The target was the bacterial glycine cleavage system H protein.

Target sequence (residues cited without a prefix): MKYTKEHEWLRVEGDLVVVGITEHAATQLGDVVFIELPEIETVVAEGDEVAVIESVKAASDISAPMDGEIVAVNEKLVDKPGLVNDDPMAAWFFKMKVDDLSVLDDFMDEDEYQDLIG

Starting antibody Fv (heavy chain H: and light chain L:, each numbered sequentially): VH: EVQLLESGGGLVQPGGSLRLSCAASGFTFSSYRMSWVRQAPGKGLEWVSSINSDGSATYYADSVKGRFTISRDNSKNTLYLQMNSLRAEDTAVYYCARIIKTKNGRTTGMDVWGQGTTVTVSS VL: QAVLTQPASLSASPGASASLTCTLRSGILVFFYSIYWYQQKPGSPPQYLLRYSSDLDKQQGSGVPSRFSGSKDASANAGILLISGLQSEDEADYYCMIKLSFRTVFGGGTKLTVL

Here is the predicted structure of the unmutated complex.
């Protein structure tokens, strides 16, 4: 499991990268009421806006953590946005295909992320 | 020493065109995203446009979209801004800026700025 | 409503501290953003001062003295630039900035006067 400075978790599933938000981010957002997910087959560059998440307190964007192509989205989150609050580590947003999974070596492990959020 | 030097500013009539250049030195230009930022007389900073490292993605402020085109030539270490259909509100000092390259994160912010080149759009 | 709001002016005495605020619009939480700070003196381009996201995720600009520091006030939904030990050369315009998706957004700037 890898983590970004933008409070996303990244998990390898076969040759895919699975992306969600951390429990810390979900707590800071509060009750999530709306999620918009990207279209499957969208080609993205690092930093492109790929999803929108809205809570009772705020809206935020989820940006692509790396270059790649969106190959799956979790449609359950559109119907039940509160799943993000219930179990953020299981509430994946999208899966992406990347050219080289070794890019994940540049991201934080769990201990490094816990140090970040203190 | 990292340096950015803008040129191509001047006086132009409304509806006219100008092309700004920014010569980069002291760093691997082809590895960095770049931006143009402008400042009207007596006003604050306004982001104009950004371009990724290989030139394949470009971004524009709504105020300039469709009129301005950002480009780069990595073989010449040069950033460009083609400005068409110029208006009086485009009058500003135009700065070239290097976007910060961060480990384990997305590129953000601007750490090196040029001296600026002045564009005046007036009848 | 502006994305980033800064007070137009602030005055402080030499040797004192100045606390410059950058307030994010309602609905944009400061928690999720790195706050970038820039200094601009008359007739000169902006200069990068620092970035602050958290105490463990921050960056001082090259050659920027440690008396410049960043922080966040979550209850005010604001980024803060603290300048301690004010010197006369600190008199300048100060801009905050965030990246909002692919867009770069600046605050309106604060003119700091050192009396």
């Amino acid at each position: 499991m890898k983590y970004t400075k933008e409070h996303e978790w990244l998990r390898v599933e076969g040759d895919l990268v699975v992306v969600g938000i951390t429990e810390h981010a979900a707590t800071q957002l509060g009750d999530v009421v709306f999620i918009e997910l990207p279209e499957i087959e969208t080609v993205v560059a690092e930093g492109d806006e790929v999803a929108v998440i809205e809570s009772v307190k705020a809206a935020s964007d989820i940006s692509a953590p790396m270059d790649g192509e969106i190959v799956a989205v979790n449609e359950k989150l559109v119907d039940k946005p509160g799943l993000v609050n219930d179990d953020p580590m299981a509430a994946w947003f999208f899966k992406m295909k990347v050219d080289d999974l070794s890019v994940l070596d540049d991201f934080m492990d769990e201990d490094e992320y816990q140090d970040l959020i203190g | 020493e990292v340096q950015l030097l803008e040129s191509g500013g001047g006086l132009v009539q409304p509806g006219g065109s100008l092309r700004l250049s920014c010569a980069a030195s002291g760093f691997t230009f082809s590895s960095y995203r770049m931006s143009w930022v402008r400042q009207a007389p007596g006003k604050g900073l306004e982001w104009v446009s950004s371009i990724n490292s290989d030139g394949s993605a470009t971004y524009y402020a709504d105020s300039v979209k469709g009129r301005f085109t950002i480009s780069r030539d990595n073989s010449k270490n040069t950033l460009y801004l083609q400005m068409n259909s110029l208006r009086a509100e485009d009058t500003a000092v135009y700065y070239c800026a290097r976007i910060i390259k961060t480990k384990n994160g997305r590129t953000t912010g601007m750490d090196v700025w040029g001296q600026g080149t002045t564009v005046t759009v007036s009848s | 409503q502006a994305v980033l709001t800064q007070p137009a002016s602030l005055s402080a005495s030499p040797g004192a501290s100045a606390s410059l605020t950058c307030t994010l619009r309602s609905g944009i939480l400061v928690f999720f953003y790195s706050i970038y700070w820039y200094q601009q003196k008359p007739g000169s381009p902006p200069q990068y001062l620092l970035r602050y996201s958290s105490d463990l995720d921050k960056q001082q600009g090259s050659g920027v003295p440690s008396r410049f520091s960043g922080s966040k006030d979550a209850s005010a939904n604001a980024g803060i630039l603290l300048i301690s030990g004010l010197q006369s050369e600190d008199e300048a315009d100060y801009y905050c900035m965030i990246k909002l998706s692919f867009r770069t957004v600046f605050g309106g700037g604060t003119k700091l006067t050192v009396l």

Nothing was measured in the laboratory; every structure and outcome was a computational prediction.

## Trial 1: L:F31L

L:F31L was flagged for a predicted loss of affinity against the starting design, which remained the baseline. In CDR-L1, L:F31 had rested against target H7, H24 and Q28, whereas the leucine variant could not be placed reliably. The smaller side chain probably could not cover the histidines as a flat aromatic ring did.

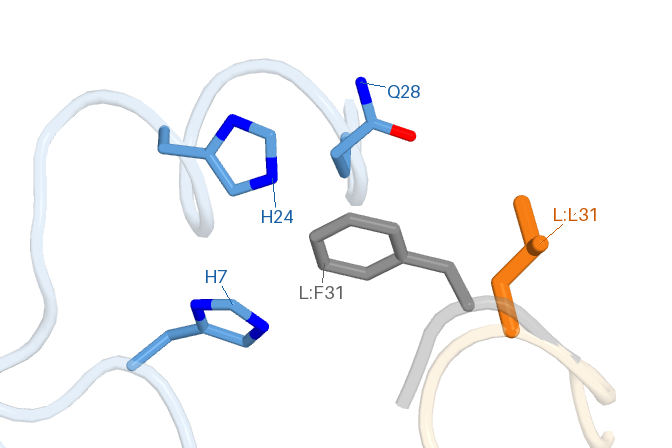
L:F31L beside target H7, H24 and Q28, with the old side chain in gray, the new one in orange and target residues in blue. Throughout, dashed lines are the polar contacts of just the one model drawn; the description keeps to bonds found in a majority of the models.

## Trial 2: L:F102M

In this binder, L:F102M greatly boosted predicted binding, and it entered the baseline. The CDR-L3 phenylalanine had made no lasting contact, while methionine lay against target D48 and E49. Its flexible chain plausibly fitted along their carbon atoms better than a rigid ring.

Elsewhere, H:R106 gained contact with target A64, and L:K99 formed a hydrogen bond to the backbone of target G47. L:R51 no longer sat near the similarly charged target K5, and L:D57 lost contact with target L116.

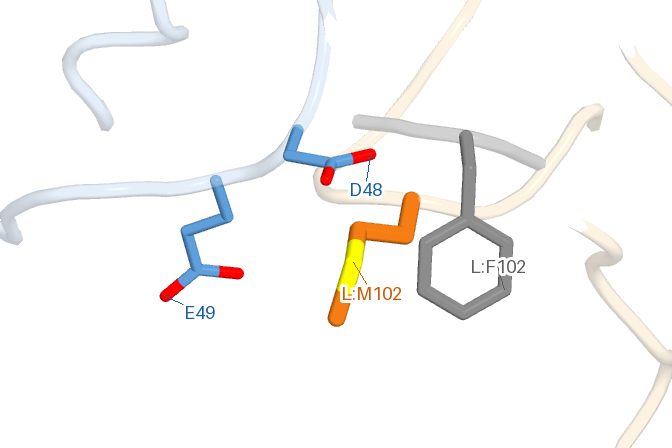
L:F102M with target D48 and E49.

## Trial 3: H:N104R and L:D57Y

The variant carrying H:N104R and L:D57Y was predicted to perform far worse than the baseline and was discarded. H:N104 in CDR-H3 had touched target D106 and hydrogen-bonded to its backbone, and L:D57 in CDR-L2 had formed a salt bridge with target K5. No dependable arrangement emerged for the variant. Tyrosine could not preserve the charge pair, but the effects of the two replacements were not separated.

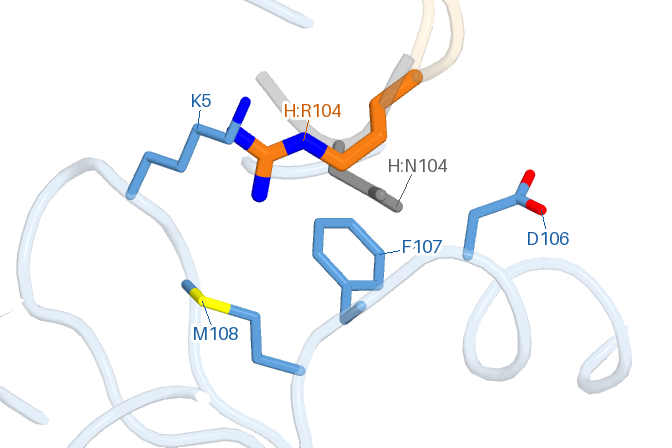
H:N104R laid onto the earlier design's pose, with target K5, D106, F107 and M108.

## Trial 4: H:R106P

The modelled grip of the H:R106P variant loosened sharply, so arginine was retained. From CDR-H3, it had formed salt bridges with target E6 and E8 and hydrogen bonds to the backbone of S63 and A64, while its own backbone bonded to E6. It had also lain against target E46, G47 and P65.

Proline kept only packing against E6 and G47. Elsewhere, L:K99 leaned on target G47 and L:R51 again approached target K5. The loss probably reflected the removal of positive charge and hydrogen-bond donors from an acidic site.

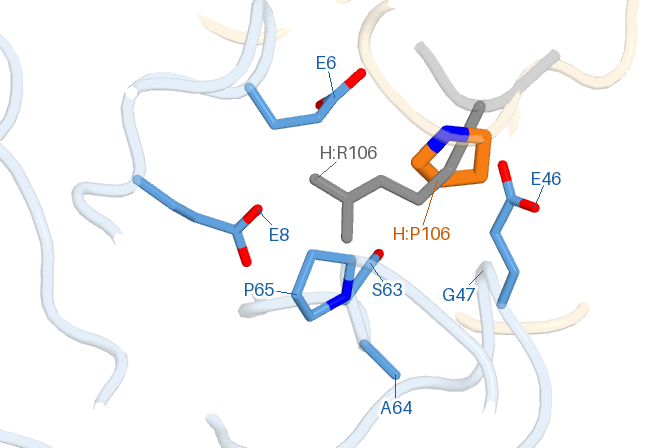
H:R106P among target E6, E8, E46, G47, S63, A64 and P65.

## Trial 5: L:K99H

Predicted affinity after L:K99H was reduced, and the baseline stood. The CDR-L3 lysine had hydrogen-bonded to the backbone of target G47, whereas histidine, presumably too short to reach, found no consistent partner. Contacts of H:R106 with target G47 and of L:M102 with target E49 also disappeared.

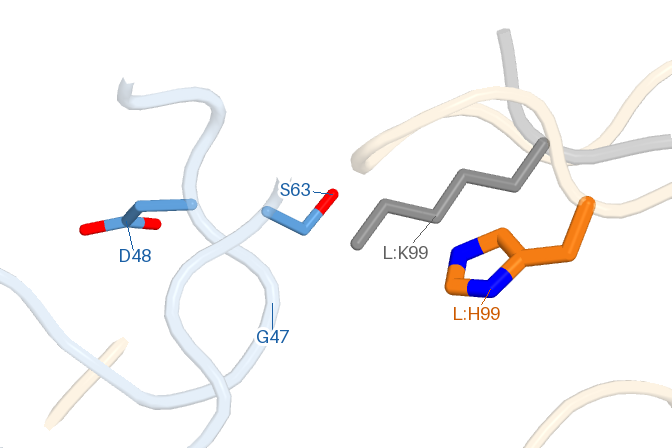
L:K99H near target G47, D48 and S63.

## Trial 6: H:Y59H and L:S54T

With H:Y59H and L:S54T, the complex was expected to be much less stable, and neither was kept. H:Y59 in CDR-H2 had hydrogen-bonded to target D48, while L:S54 in CDR-L2 had only grazed target L116. The variant's position on the target was uncertain. Losing the reach of the tyrosine hydroxyl was a plausible cause, although a cost from threonine could not be excluded.

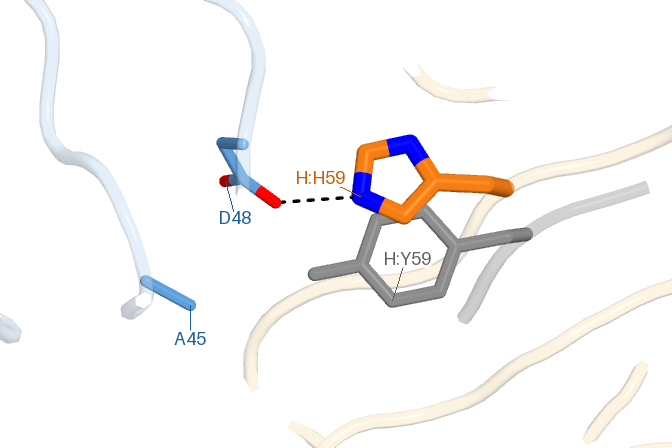
H:Y59H beside target A45 and D48.

## Trial 7: H:R106N and L:S101D

The pair H:R106N and L:S101D was flagged for a large predicted loss of affinity and was dropped. H:R106 had paired with target E6 and E8, and L:S101 in CDR-L3 had hydrogen-bonded to target E49. The new contacts could not be established. Asparagine removed a positive charge and aspartate added a negative one, so either could have worsened the match to this acidic surface.

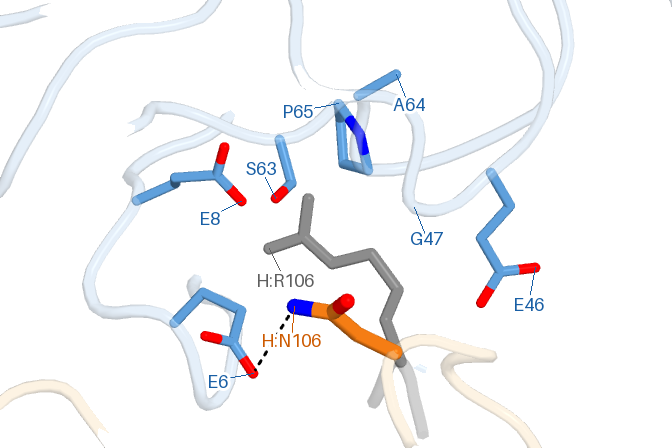
H:R106N among target E6, E8, E46, G47, S63, A64 and P65.

## Trial 8: L:L29W

In this binder, L:L29W strongly reduced predicted binding and was not adopted. The CDR-L1 leucine had sat against target A58, close to the backbone hydrogen bond joining L:G27 to target A59. Tryptophan left the binding geometry unresolved, perhaps because its bulk prevented such a close approach.

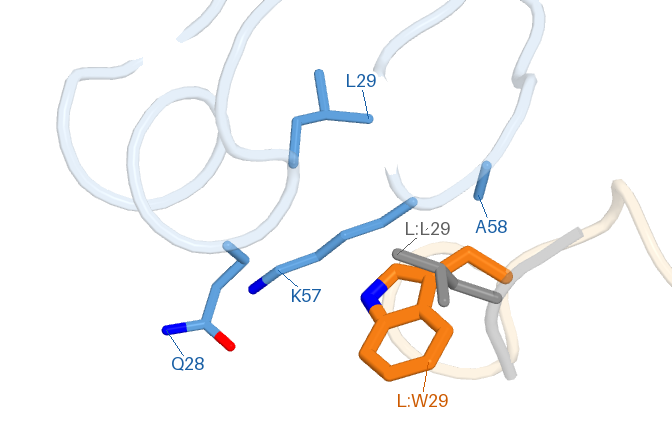
L:L29W with target Q28, L29, K57 and A58.

## Trial 9: L:D57F

Against the target, the L:D57F variant was predicted to perform far worse than the baseline, and aspartate stayed. The contact and salt bridge with target K5 gave way to a complex too uncertain to interpret. This single replacement suggested that the position needed a compact acidic side chain, in keeping with the tyrosine variant of trial 3.

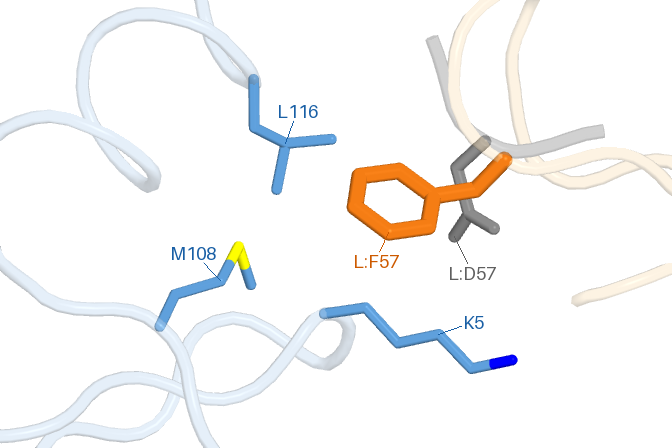
L:D57F near target K5, M108 and L116.

## Trial 10: H:N104E and L:S101M

With H:N104E and L:S101M, the modelled grip loosened considerably, and both were set aside. H:E104 exchanged the asparagine's contacts with target D106 for a salt bridge with target K5. L:M101 lost the serine's hydrogen bond to target E49 and merely brushed E49 and D61, while H:R106 lost its packing against target A64. A new salt bridge thus did not ensure a better design, although neither replacement could be blamed alone.

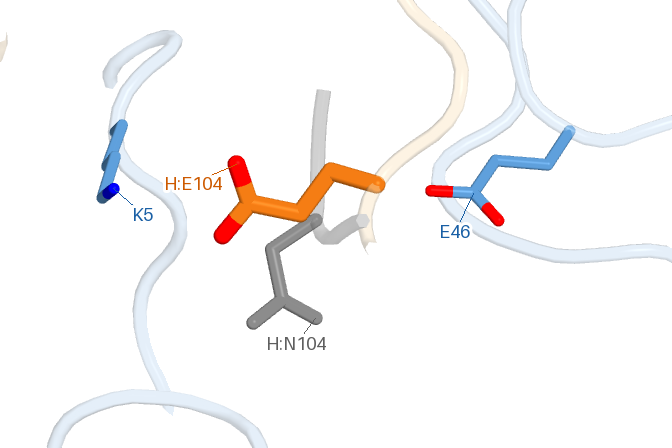
H:N104E with target K5 and E46, the old binder laid onto the new pose.

## Trial 11: H:G105H and L:F31Y

Computed affinity after H:G105H and L:F31Y was greatly reduced, leaving the baseline unchanged. H:G105 in CDR-H3 had made glancing contact with target E6 and E46, and L:F31 had covered target H7, H24 and Q28. The variant yielded no trustworthy placement. Histidine might have strained the loop, or the added tyrosine hydroxyl might have crowded the ring's site.

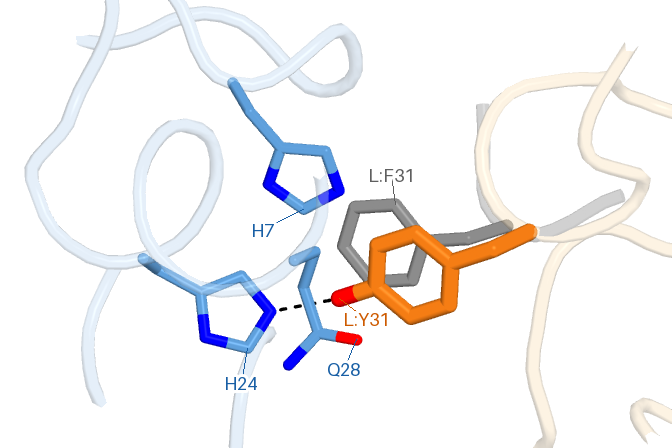
L:F31Y beside target H7, H24 and Q28.

## Trial 12: H:A57F

Once the binder acquired H:A57F, the complex was expected to be more stable, and this variant became the baseline. The CDR-H2 alanine had not engaged the target consistently, whereas phenylalanine reached target V43, V44 and A45. The gain most likely came from burying this nonpolar patch while the existing interface was preserved.

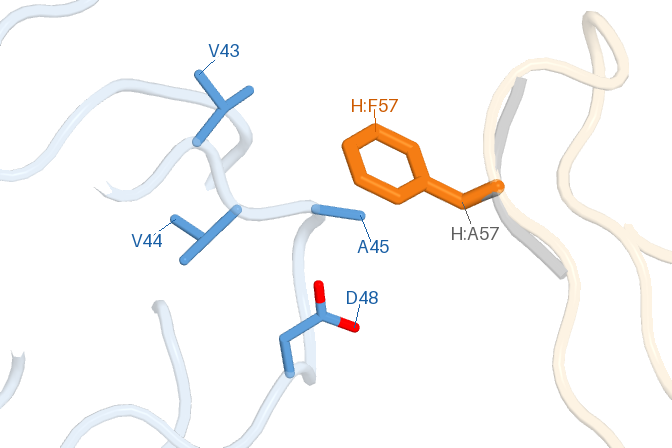
H:A57F with target V43, V44, A45 and D48.

## Trial 13: L:F32S

L:F32S was flagged for a large predicted loss of affinity and was rejected. The CDR-L1 phenylalanine had nestled against A25, Q28 and L29 on a helical part of the target. With serine, no convincing binding mode was found, probably because a small polar group could not replace that hydrophobic contact.

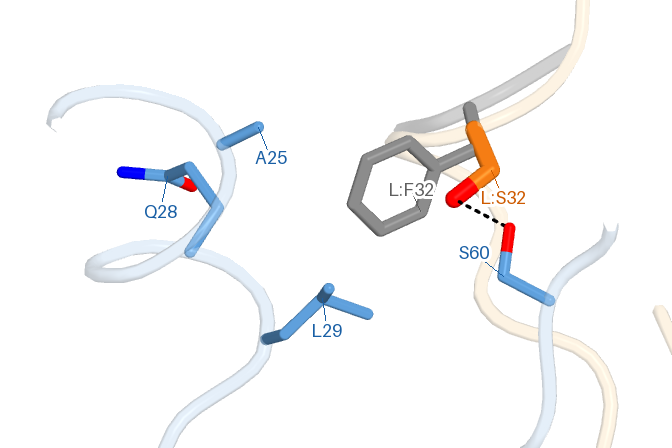
L:F32S near target A25, Q28, L29 and S60.

## Trial 14: H:R106P with H:F57 present

In the binder now carrying H:F57, H:R106P reduced predicted binding and was again discarded. The salt bridges to target E6 and E8 and the hydrogen bonds to S63 and A64 were lost, leaving proline against E46 and G47. L:S101 gained a backbone hydrogen bond to target D61. The penalty was milder than in trial 4, possibly because H:F57 provided additional anchoring.

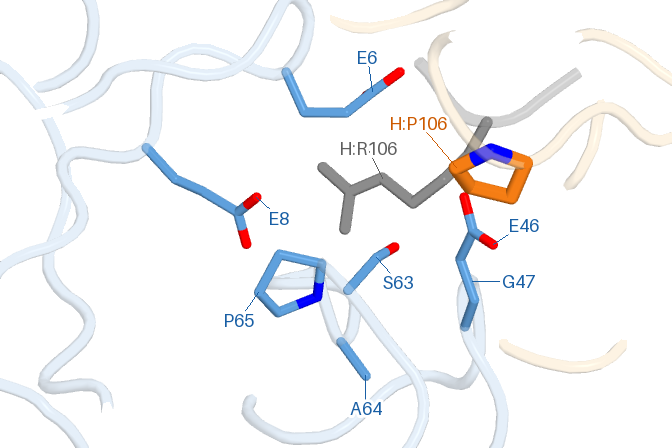
H:R106P with target E6, E8, E46, G47, S63, A64 and P65.

## Trial 15: H:N104G and L:L100H

The variant combining H:N104G and L:L100H was predicted to perform better than the baseline, and both replacements were kept. H:N104 had touched target D106 and F107 and hydrogen-bonded to their backbones; glycine instead made a backbone-to-backbone hydrogen bond with target K5. In CDR-L3, neither L:L100 nor L:H100 held a persistent target contact.

H:R33 gained a hydrogen bond to the backbone of target E46 and H:R106 gained one to target S63, while L:S101 lost its bond to target E49. Glycine may have let CDR-H3 settle differently, but its contribution was not isolated, and the contacts did not explain any effect of the histidine.

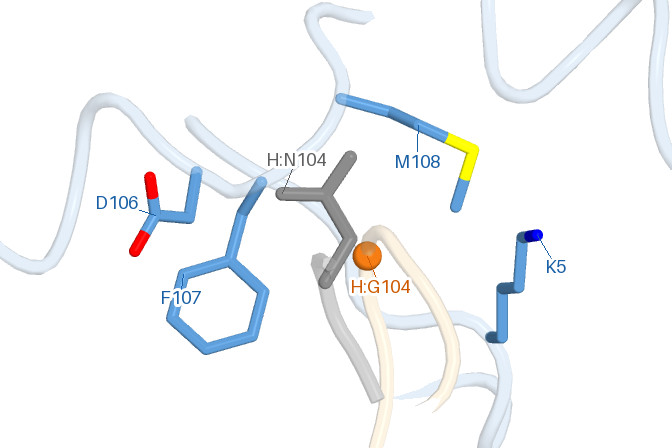
H:N104G with target K5, D106, F107 and M108.

## The final design and the target's preferences

The best design carried L:F102M, H:A57F, H:N104G and L:L100H. It had a confidently modelled interface and was predicted to bind far better than the start.

Final sequence: VH: EVQLLESGGGLVQPGGSLRLSCAASGFTFSSYRMSWVRQAPGKGLEWVSSINSDGSFTYYADSVKGRFTISRDNSKNTLYLQMNSLRAEDTAVYYCARIIKTKGGRTTGMDVWGQGTTVTVSS VL: QAVLTQPASLSASPGASASLTCTLRSGILVFFYSIYWYQQKPGSPPQYLLRYSSDLDKQQGSGVPSRFSGSKDASANAGILLISGLQSEDEADYYCMIKHSMRTVFGGGTKLTVL

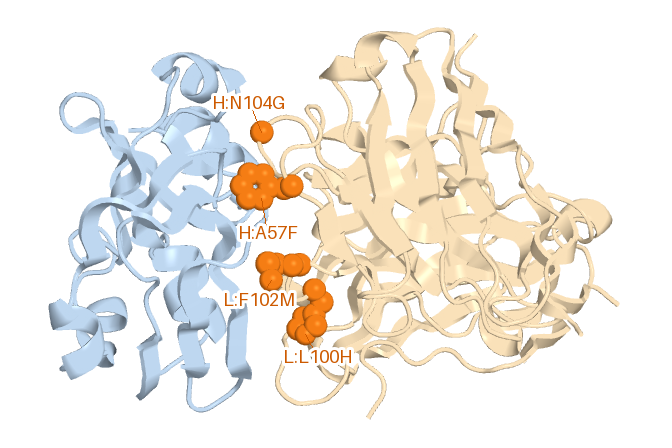
The whole final complex, with the target in pale blue, the binder in pale orange and side chains differing from the start as orange spheres.

The predictions favored complementary charges, with H:R106 facing target E6 and E8 and L:D57 facing target K5. They also favored long hydrogen-bond donors: L:K99 near target G47 and, on the evidence of a paired trial only, H:Y59 at target D48. Nonpolar contact was best supplied by L:F31 and L:F32 against the target's helical patch, the moderately sized L:L29 at target A58, the aromatic H:F57 over target V43 to A45, and the flexible L:M102 along target D48 and E49. Support for the small residues H:G104, H:G105 and L:S101 was less direct, since each was varied only alongside another replacement.

The predictions disfavored removing either salt-bridging side chain, shrinking the CDR-L1 phenylalanines, and putting bulky aromatics in place of L:L29 or L:D57. Added bulk was favored where it reached an unoccupied nonpolar patch without displacing an existing contact.